The target is NGG1p interacting factor NIF3 from Acinetobacter nectaris.

Here is its sequence: MLKFIYFVPESHLEKTKQAIFLAKAGESEKYEHCVWQVKGLGQFKAKQGAKPFLGQIDQLEHVEEWRVETIVREENARHVLNALLDTHPYEEPAFEFKSSMN

And here is our starting antibody Fv, with VH and VL each numbered sequentially: VH: QVHLVQSGSELKKPGASVKVSCKASGYTYTNYAIKWVRQAPGQGLEWMGWIKMATGETAYAQGFTGRFVFSLDTSVDTAFLEISSLKTEDTGIYYCATSPSKNPVHDIYVGLRLKVWGRGTLVTVSS VL: QSVLTQPPSASGTPGQSVNISCSGSSSDKDYTFFYWYQQLPGTAPKLLIYRDDKRASGVPDRFSGSKSDTSASLAISGLRSEDEADYYCATLHILTFFTLFGGGTKLTVL

Predicted structure:
Amino acid sequence: MLKFIYFVPESHLEKTKQAIFLAKAGESEKYEHCVWQVKGLGQFKAKQGAKPFLGQIDQLEHVEEWRVETIVREENARHVLNALLDTHPYEEPAFEFKSSMN
Amino acid sequence: QVHLVQSGSELKKPGASVKVSCKASGYTYTNYAIKWVRQAPGQGLEWMGWIKMATGETAYAQGFTGRFVFSLDTSVDTAFLEISSLKTEDTGIYYCATSPSKNPVHDIYVGLRLKVWGRGTLVTVSS
Amino acid sequence: QSVLTQPPSASGTPGQSVNISCSGSSSDKDYTFFYWYQQLPGTAPKLLIYRDDKRASGVPDRFSGSKSDTSASLAISGLRSEDEADYYCATLHILTFFTLFGGGTKLTVL
């Protein structure tokens, strides 16, 4: 059993959750669609040499995103990742699988 | 456009050390990882591992957990590969590569592909 | 042990099509997606194909990727002399984000 963590803009929060649930994320023997989520505020300040998509050089920017956490069986991890990537607005979203042993 | 500039060729004797640099510029967001790939003469590409520029966290492939050290200097957006106790079989081209991030501030981003490559640094180890 | 196997060489004549195969172990469930990299002589590798069949920016549509189970294929149609290069398939480990490279295929255009 793996812990699956990803980040997503609010616009795609429900869409990505539904997609990974269809791939059996958040499923255990007695429960399904199990997820924990929190709205977060990211920030950054672009330094000289950066080419920010959002904001300006040397200005503090804020970006709202959701952190989504669920469980995924190892045999389903590839299918869950494909489901996330097919529905996520970014080509390379921030995500991670962690072993839940310990 | 993300751009990786690697340091110049190195000629070393067995037993010496070398430190190869990889300077990054043009990132959209602050999080990215620098990935290292070796290519011995006439051989294929060999995965070495990565370093996260935001945190300094490293991961090394099997076979690179000893004499090979990734490090960084965020003040100049530069990653380093240091190889100690050089052997003649360490001869090869050392590439750095990255996948530019569109994700804001996440320390877990490593990237799914090798989209941008440095030109490589030739390290020659001979007596 | 995870291994990606490619033929060591391939050849074709200008205007022809060629396929380069890449096969992995079916027991290696922690790896996903196939990637293809082109390495022209004396240069750094260049990403051609990612996530099985998606062309990287600027890659001509005569390059195409496909996947079947644990195998992948790079197809190059309308061969040109500038396509003479080494081609590497690769796959991604979903836990470590490590890349596993195939041994490479030297394509000769005659």

Every structure and every effect on binding here is a computational prediction, and none has been measured.

## Mutant 1

Adding VL D30L to the binder should make binding tighter. The original aspartate, in CDR-L1, has no lasting contact with the target. Leucine brushes target Leu2 and Glu74, and VL Phe33 gains packing against target Arg78. Removing a negative charge near a glutamate may be what helps. This mutant becomes the parent sequence, the one we build on.

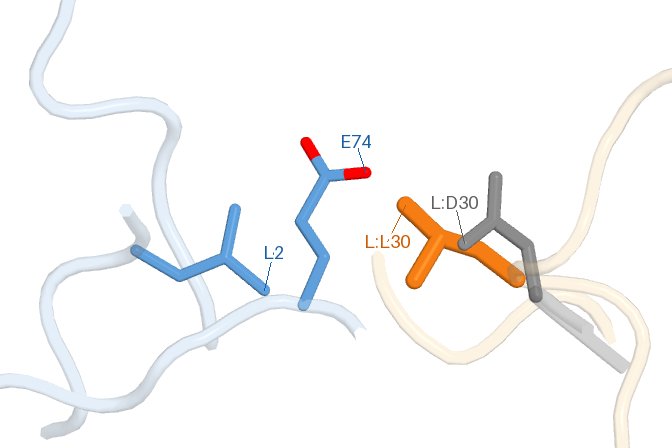
VL D30L, with the old side chain in gray, the new one in orange, and target Leu2 and Glu74 in blue. Throughout, dashed lines are the polar contacts of just the one model drawn; a bond that most other predictions lack is treated as absent in the text.

## Mutant 2

VH N103D+R113Y with VL R51S+I94V versus the parent sequence: predicted weaker. VH Arg113 gives up salt bridges to target Glu91 and Glu92, and VL Arg51 its bridge to target Asp86, although VL Lys54 steps in there. VH 103 lets go of the target's Tyr90 to Pro93 stretch, and VL 94 keeps only target Phe97. Losing positive charge against an acidic surface is a plausible cause, but no substitution is isolated. We keep the parent sequence.

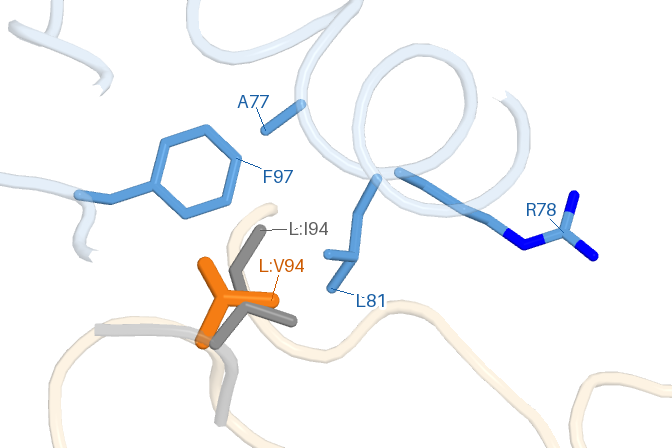
VL I94V beside target Ala77, Arg78, Leu81 and Phe97.

## Mutant 3

With the parent sequence as the baseline, VH Y27D+N103F+V105N with VL T32E lowers predicted affinity. In CDR-H3, VH Phe103 cannot make the asparagine's hydrogen bond to the backbone of target Glu92, and polar VH Asn105 loses the valine's contact with target Phe44. VH 27 touches the target only lightly either way. VL Glu32 gains a salt bridge to target Arg78, which apparently cannot make up for the rest.

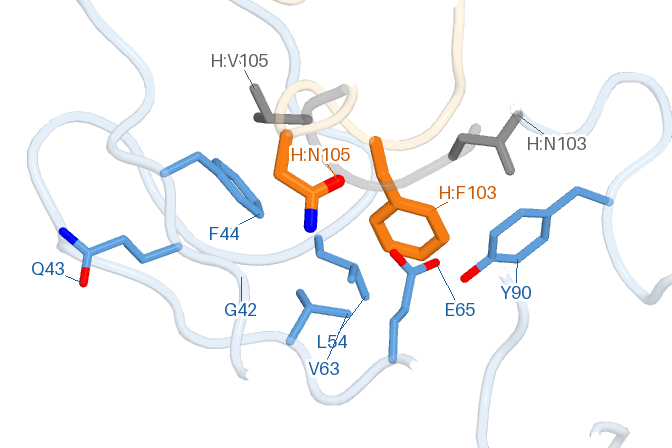
VH N103F+V105N near target Phe44, Val63, Glu65 and Tyr90.

## Mutant 4

Adding VH P100L and VL F33L should leave binding about the same. VL Phe33 lies along a target helix, over Arg78, Leu81, Asn82 and Leu85, and leucine only skims that surface. VH Leu100 just reaches target Glu92. Elsewhere, VH His106 gains packing on target Glu65 while VH Ile108 loses target Phe95. The contacts don't explain why the thinner packing is tolerated. Neither substitution is kept.

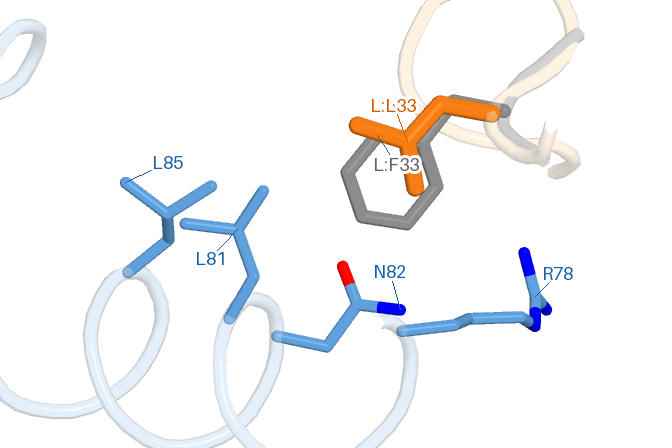
VL F33L against target Arg78, Leu81, Asn82 and Leu85.

## Mutant 5

VH Y29N+S99P with VL R51T+D52N versus the parent sequence: predicted far weaker. Look at the charges in CDR-L2. VL Arg51 pairs with target Asp86, and VL Asp52 with target Arg78, and the neutral replacements lose both salt bridges. VH 29 also loses its aromatic contact with target Phe44, while VH 99 stays marginal. Stripping complementary charges from the helix face probably contributes, though we cannot apportion the damage.

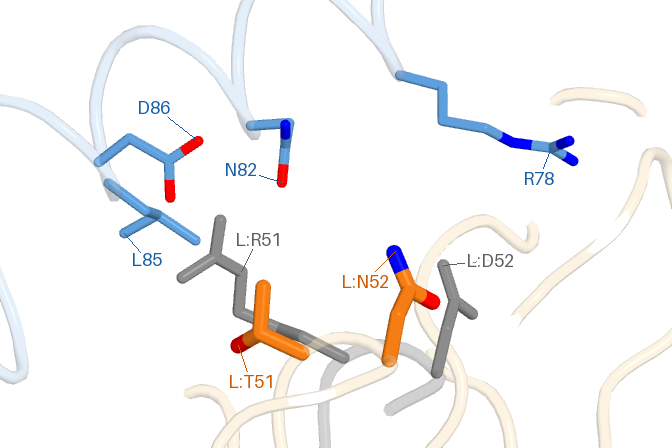
VL R51T+D52N facing target Arg78, Asn82, Leu85 and Asp86.

## Mutant 6

Relative to the parent sequence, VH Y29R+I108S keeps predicted affinity near baseline. VH 29 loses target Phe44. VH Ile108 rests against target Phe7, Phe95 and Glu96, whereas serine merely grazes the glutamate. You might expect a penalty for shedding this hydrophobic contact, and the contacts don't tell us why none appears. The parent sequence stays.

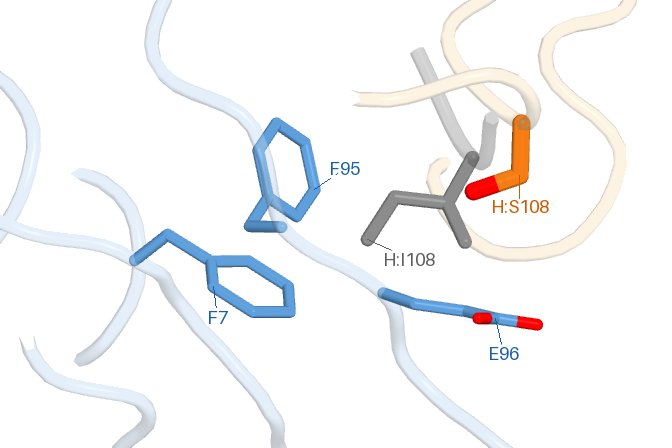
VH I108S beside target Phe7, Phe95 and Glu96.

## Mutant 7

Adding VL T32S should make little difference to binding. Threonine leans on target Arg78 and hydrogen bonds to it through the backbone. Serine keeps the packing, though the bond drops out of this model. The extra methyl group seems dispensable, and we stay with the parent sequence.

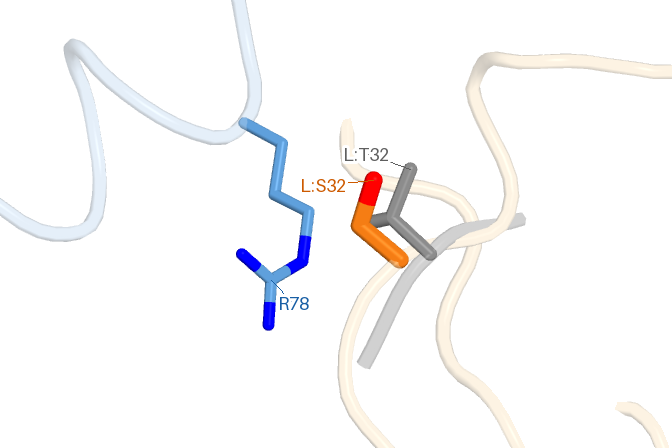
VL T32S next to target Arg78.

## Mutant 8

VH S101T+R113Y versus the parent sequence: predicted weaker. VH 101 makes no stable contact with either side chain, which points us toward VH 113. Tyrosine still lies against target Glu92, but it cannot replace the arginine's salt bridges to target Glu91 and Glu92. VL Ile94 also slips off target Leu81. As in mutant 2, this acidic loop seems to prefer a positive partner.

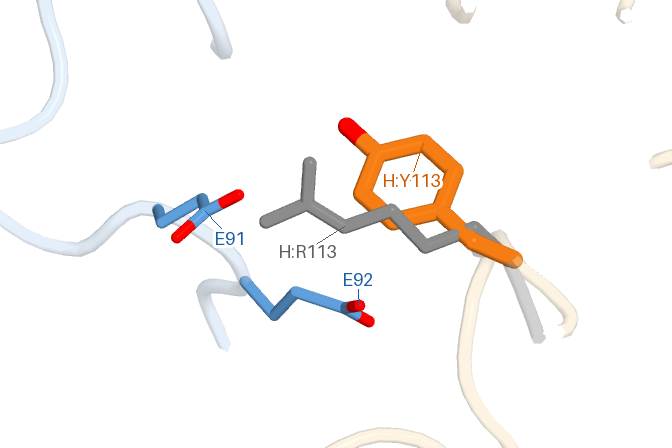
VH R113Y facing target Glu91 and Glu92.

## Mutant 9

With the parent sequence as the baseline, VH E57K+V105F with VL T32S+T99W raises predicted affinity. Valine at VH 105 packs only against target Phe44, while phenylalanine spreads across the target's strands, covering Gly42, Phe44, Val63 and Glu65. VH 57 and VL 99 have no persistent target contact before or after, and VL Ser32 keeps the backbone hydrogen bond to target Arg78. The larger ring is the likeliest explanation, though it isn't tested alone. All four substitutions enter the parent sequence.

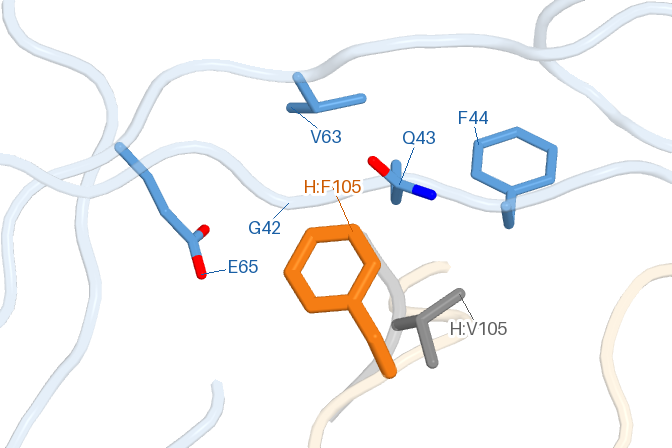
VH V105F over target Gly42, Gln43, Phe44, Val63 and Glu65.

## Mutant 10

Adding VH Y109W+G111T+R113N and VL L30F should make binding weaker. VH 109 loses its hydrogen bond to target Glu92, with tryptophan settling on target Ala94. VH 113 trades its salt bridges for a neutral hydrogen bond, and VH 111 remains peripheral. VL Phe30 adds packing on target Leu2, but the loosened hold on the acidic loop probably matters more. We carry nothing forward.

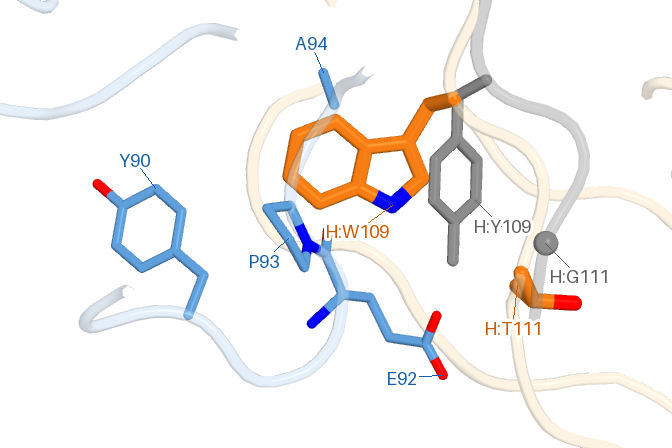
VH Y109W+G111T near target Tyr90, Glu92, Pro93 and Ala94.

## Mutant 11

VL K29F+I94V versus the parent sequence: predicted stronger. Isoleucine at VL 94 contacts target Ala77 and Phe97, while the smaller valine nestles against the helix at target Ala77, Arg78 and Leu81. VL 29 swaps a glancing contact with target Glu74 for one with Arg78. Farther away, VH Tyr27, Thr28 and Lys115 gain interactions with target Phe53, Lys51 and Glu91, respectively.

Remember that the same valine reaches only target Phe97 in mutant 2. Its fit seems to depend on context, so we cannot credit it alone. Both substitutions join the parent sequence.

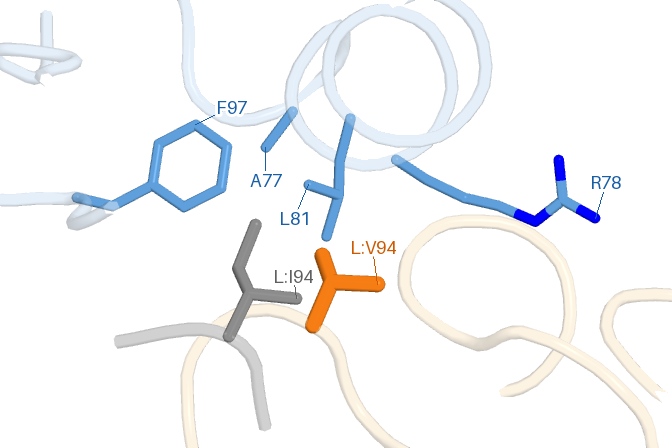
VL I94V among target Ala77, Arg78, Leu81 and Phe97.

## Mutant 12

Against the parent sequence, VH L112K with VL F29D sharply lowers predicted affinity. VH Leu112 sits against target Leu85 and Phe95, its backbone bonded to target Glu92. Lysine keeps target Phe95 and finds the backbone of Pro93, but loses the rest. Putting a charge into this hydrophobic patch is probably costly. VL Asp29, meanwhile, lands against target Glu75, where like charges may add to the penalty. Neither is kept.

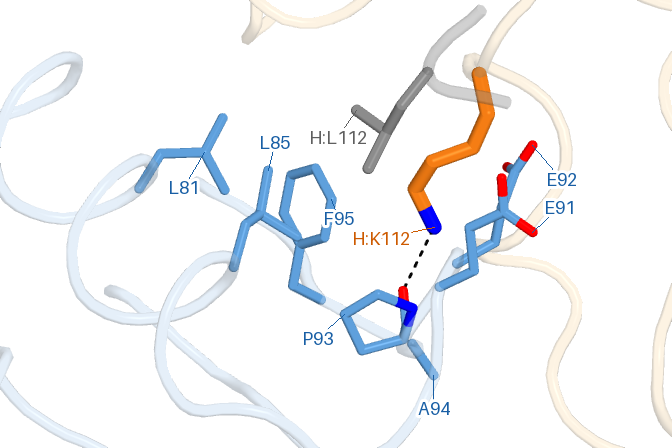
VH L112K among target Leu85, Glu92, Pro93 and Phe95.

## Mutant 13

Adding VH Y27F and VL V94S should weaken binding. VH Tyr27 lies along the target loop at Lys51, Pro52 and Phe53, and phenylalanine retains only a faint touch on the lysine. Serine at VL 94 keeps target Arg78 but loses Ala77 and Leu81, nonpolar partners that presumably suit valine better. Either substitution could be responsible.

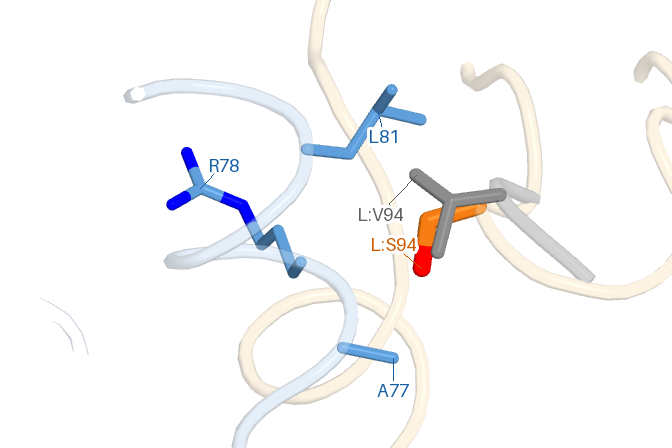
VL V94S beside target Ala77, Arg78 and Leu81.

## Mutant 14

VL R51G versus the parent sequence: predicted weaker. Here a substitution stands alone, so we can assign the effect. Arginine hydrogen bonds to target Asn82, lays its side chain on Leu85 and forms a salt bridge with Asp86. Glycine has no side chain to do any of that. This fits mutants 2 and 5, where serine and threonine also lose these interactions.

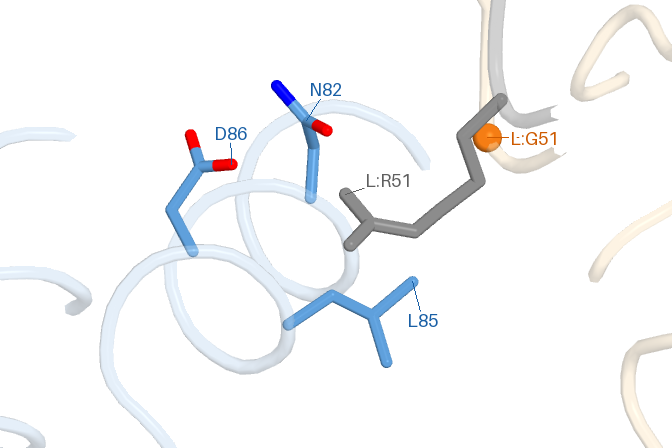
VL R51G facing target Asn82, Leu85 and Asp86.

## Mutant 15

With the parent sequence as the baseline, VH Y29K+F105N with VL F33L+F97Y lowers predicted affinity. VH 29 loses its packing on target Phe44, Pro52 and Phe53, along with hydrogen bonds to the loop's backbone. VH Asn105 only skims the strands that phenylalanine covers, and VL Leu33 holds just target Arg78. VL Tyr97 preserves the contact with target Phe95. The combined loss of aromatic surface is the likely cause.

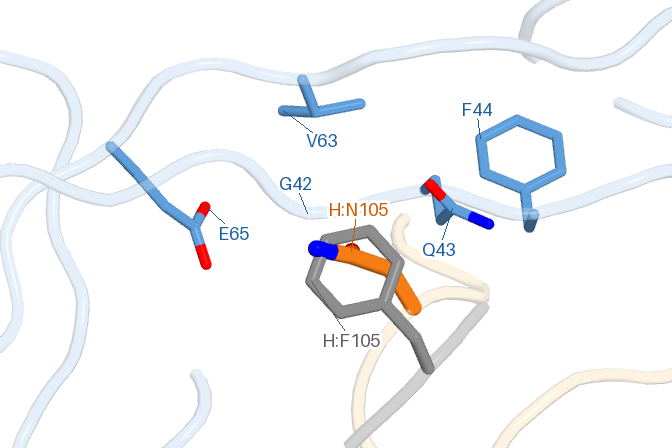
VH F105N over target Gly42, Gln43, Phe44, Val63 and Glu65.

## Mutant 16

Adding VH Y27K and VL F29A+S32Q+L95T should make binding weaker. The contacts at VL 29 and 32 are unchanged. VH Lys27, however, loses target Pro52, and VL Thr95 keeps target Phe97 while losing Leu2 and Ala77. Threonine is shorter and more polar than leucine, so it may suit that nonpolar patch poorly, although we cannot separate the effects.

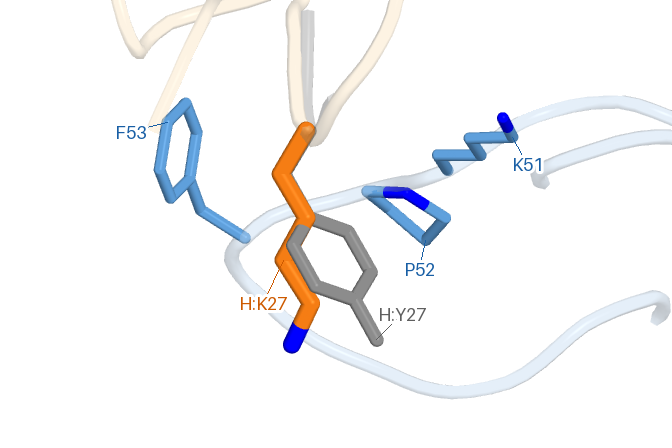
VH Y27K along target Lys51, Pro52 and Phe53.

## What this target wants

Our best design is mutant 11, carrying VH E57K+V105F and VL K29F+D30L+T32S+I94V+T99W. It is predicted to bind far better than the start, with a confidently modelled interface.

Here is its sequence: VH: QVHLVQSGSELKKPGASVKVSCKASGYTYTNYAIKWVRQAPGQGLEWMGWIKMATGKTAYAQGFTGRFVFSLDTSVDTAFLEISSLKTEDTGIYYCATSPSKNPFHDIYVGLRLKVWGRGTLVTVSS VL: QSVLTQPPSASGTPGQSVNISCSGSSSDFLYSFFYWYQQLPGTAPKLLIYRDDKRASGVPDRFSGSKSDTSASLAISGLRSEDEADYYCATLHVLTFFWLFGGGTKLTVL

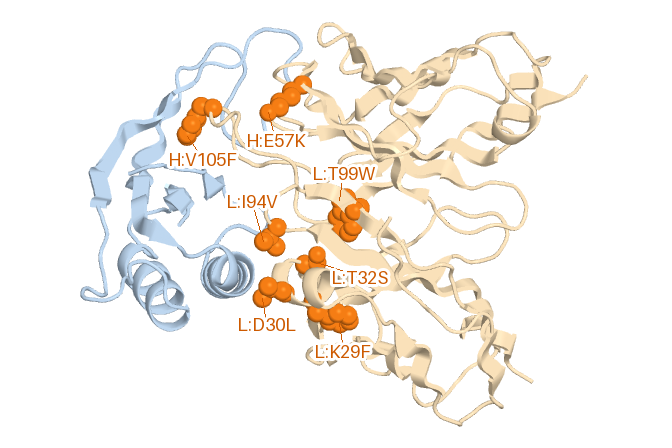
The whole final complex, with the target in pale blue, the binder in pale orange and side chains that differ from the start as orange spheres.

So what do the predictions favor? First, complementary charge. The clearest case is arginine at VL 51, facing target Asp86, with VL Asp52 beside it pairing with target Arg78. On the target's Glu91 and Glu92 loop, they favor arginine at VH 113, supported by a hydrogen-bonding tyrosine at VH 109.

Second, they favor aromatic rings over the target's strands and nearby loop: phenylalanine at VH 105 by target Phe44 and Val63, and tyrosines at VH 27 and 29 by target Pro52 and Phe53. Third, they favor aliphatic side chains where the target's helix meets its strands, with leucine at VH 112, valine at VL 94 and leucine at VL 95.

Most of these preferences are inferred from grouped substitutions, and some contacts have slack, since smaller residues at VH 108, VL 32 and VL 33 appear in mutants with little predicted change. What the predictions warn against is removing the arginines that face the target's acids, or putting charged or small polar side chains on the hydrophobic patches under VH 105, VH 112, VL 94 and VL 95.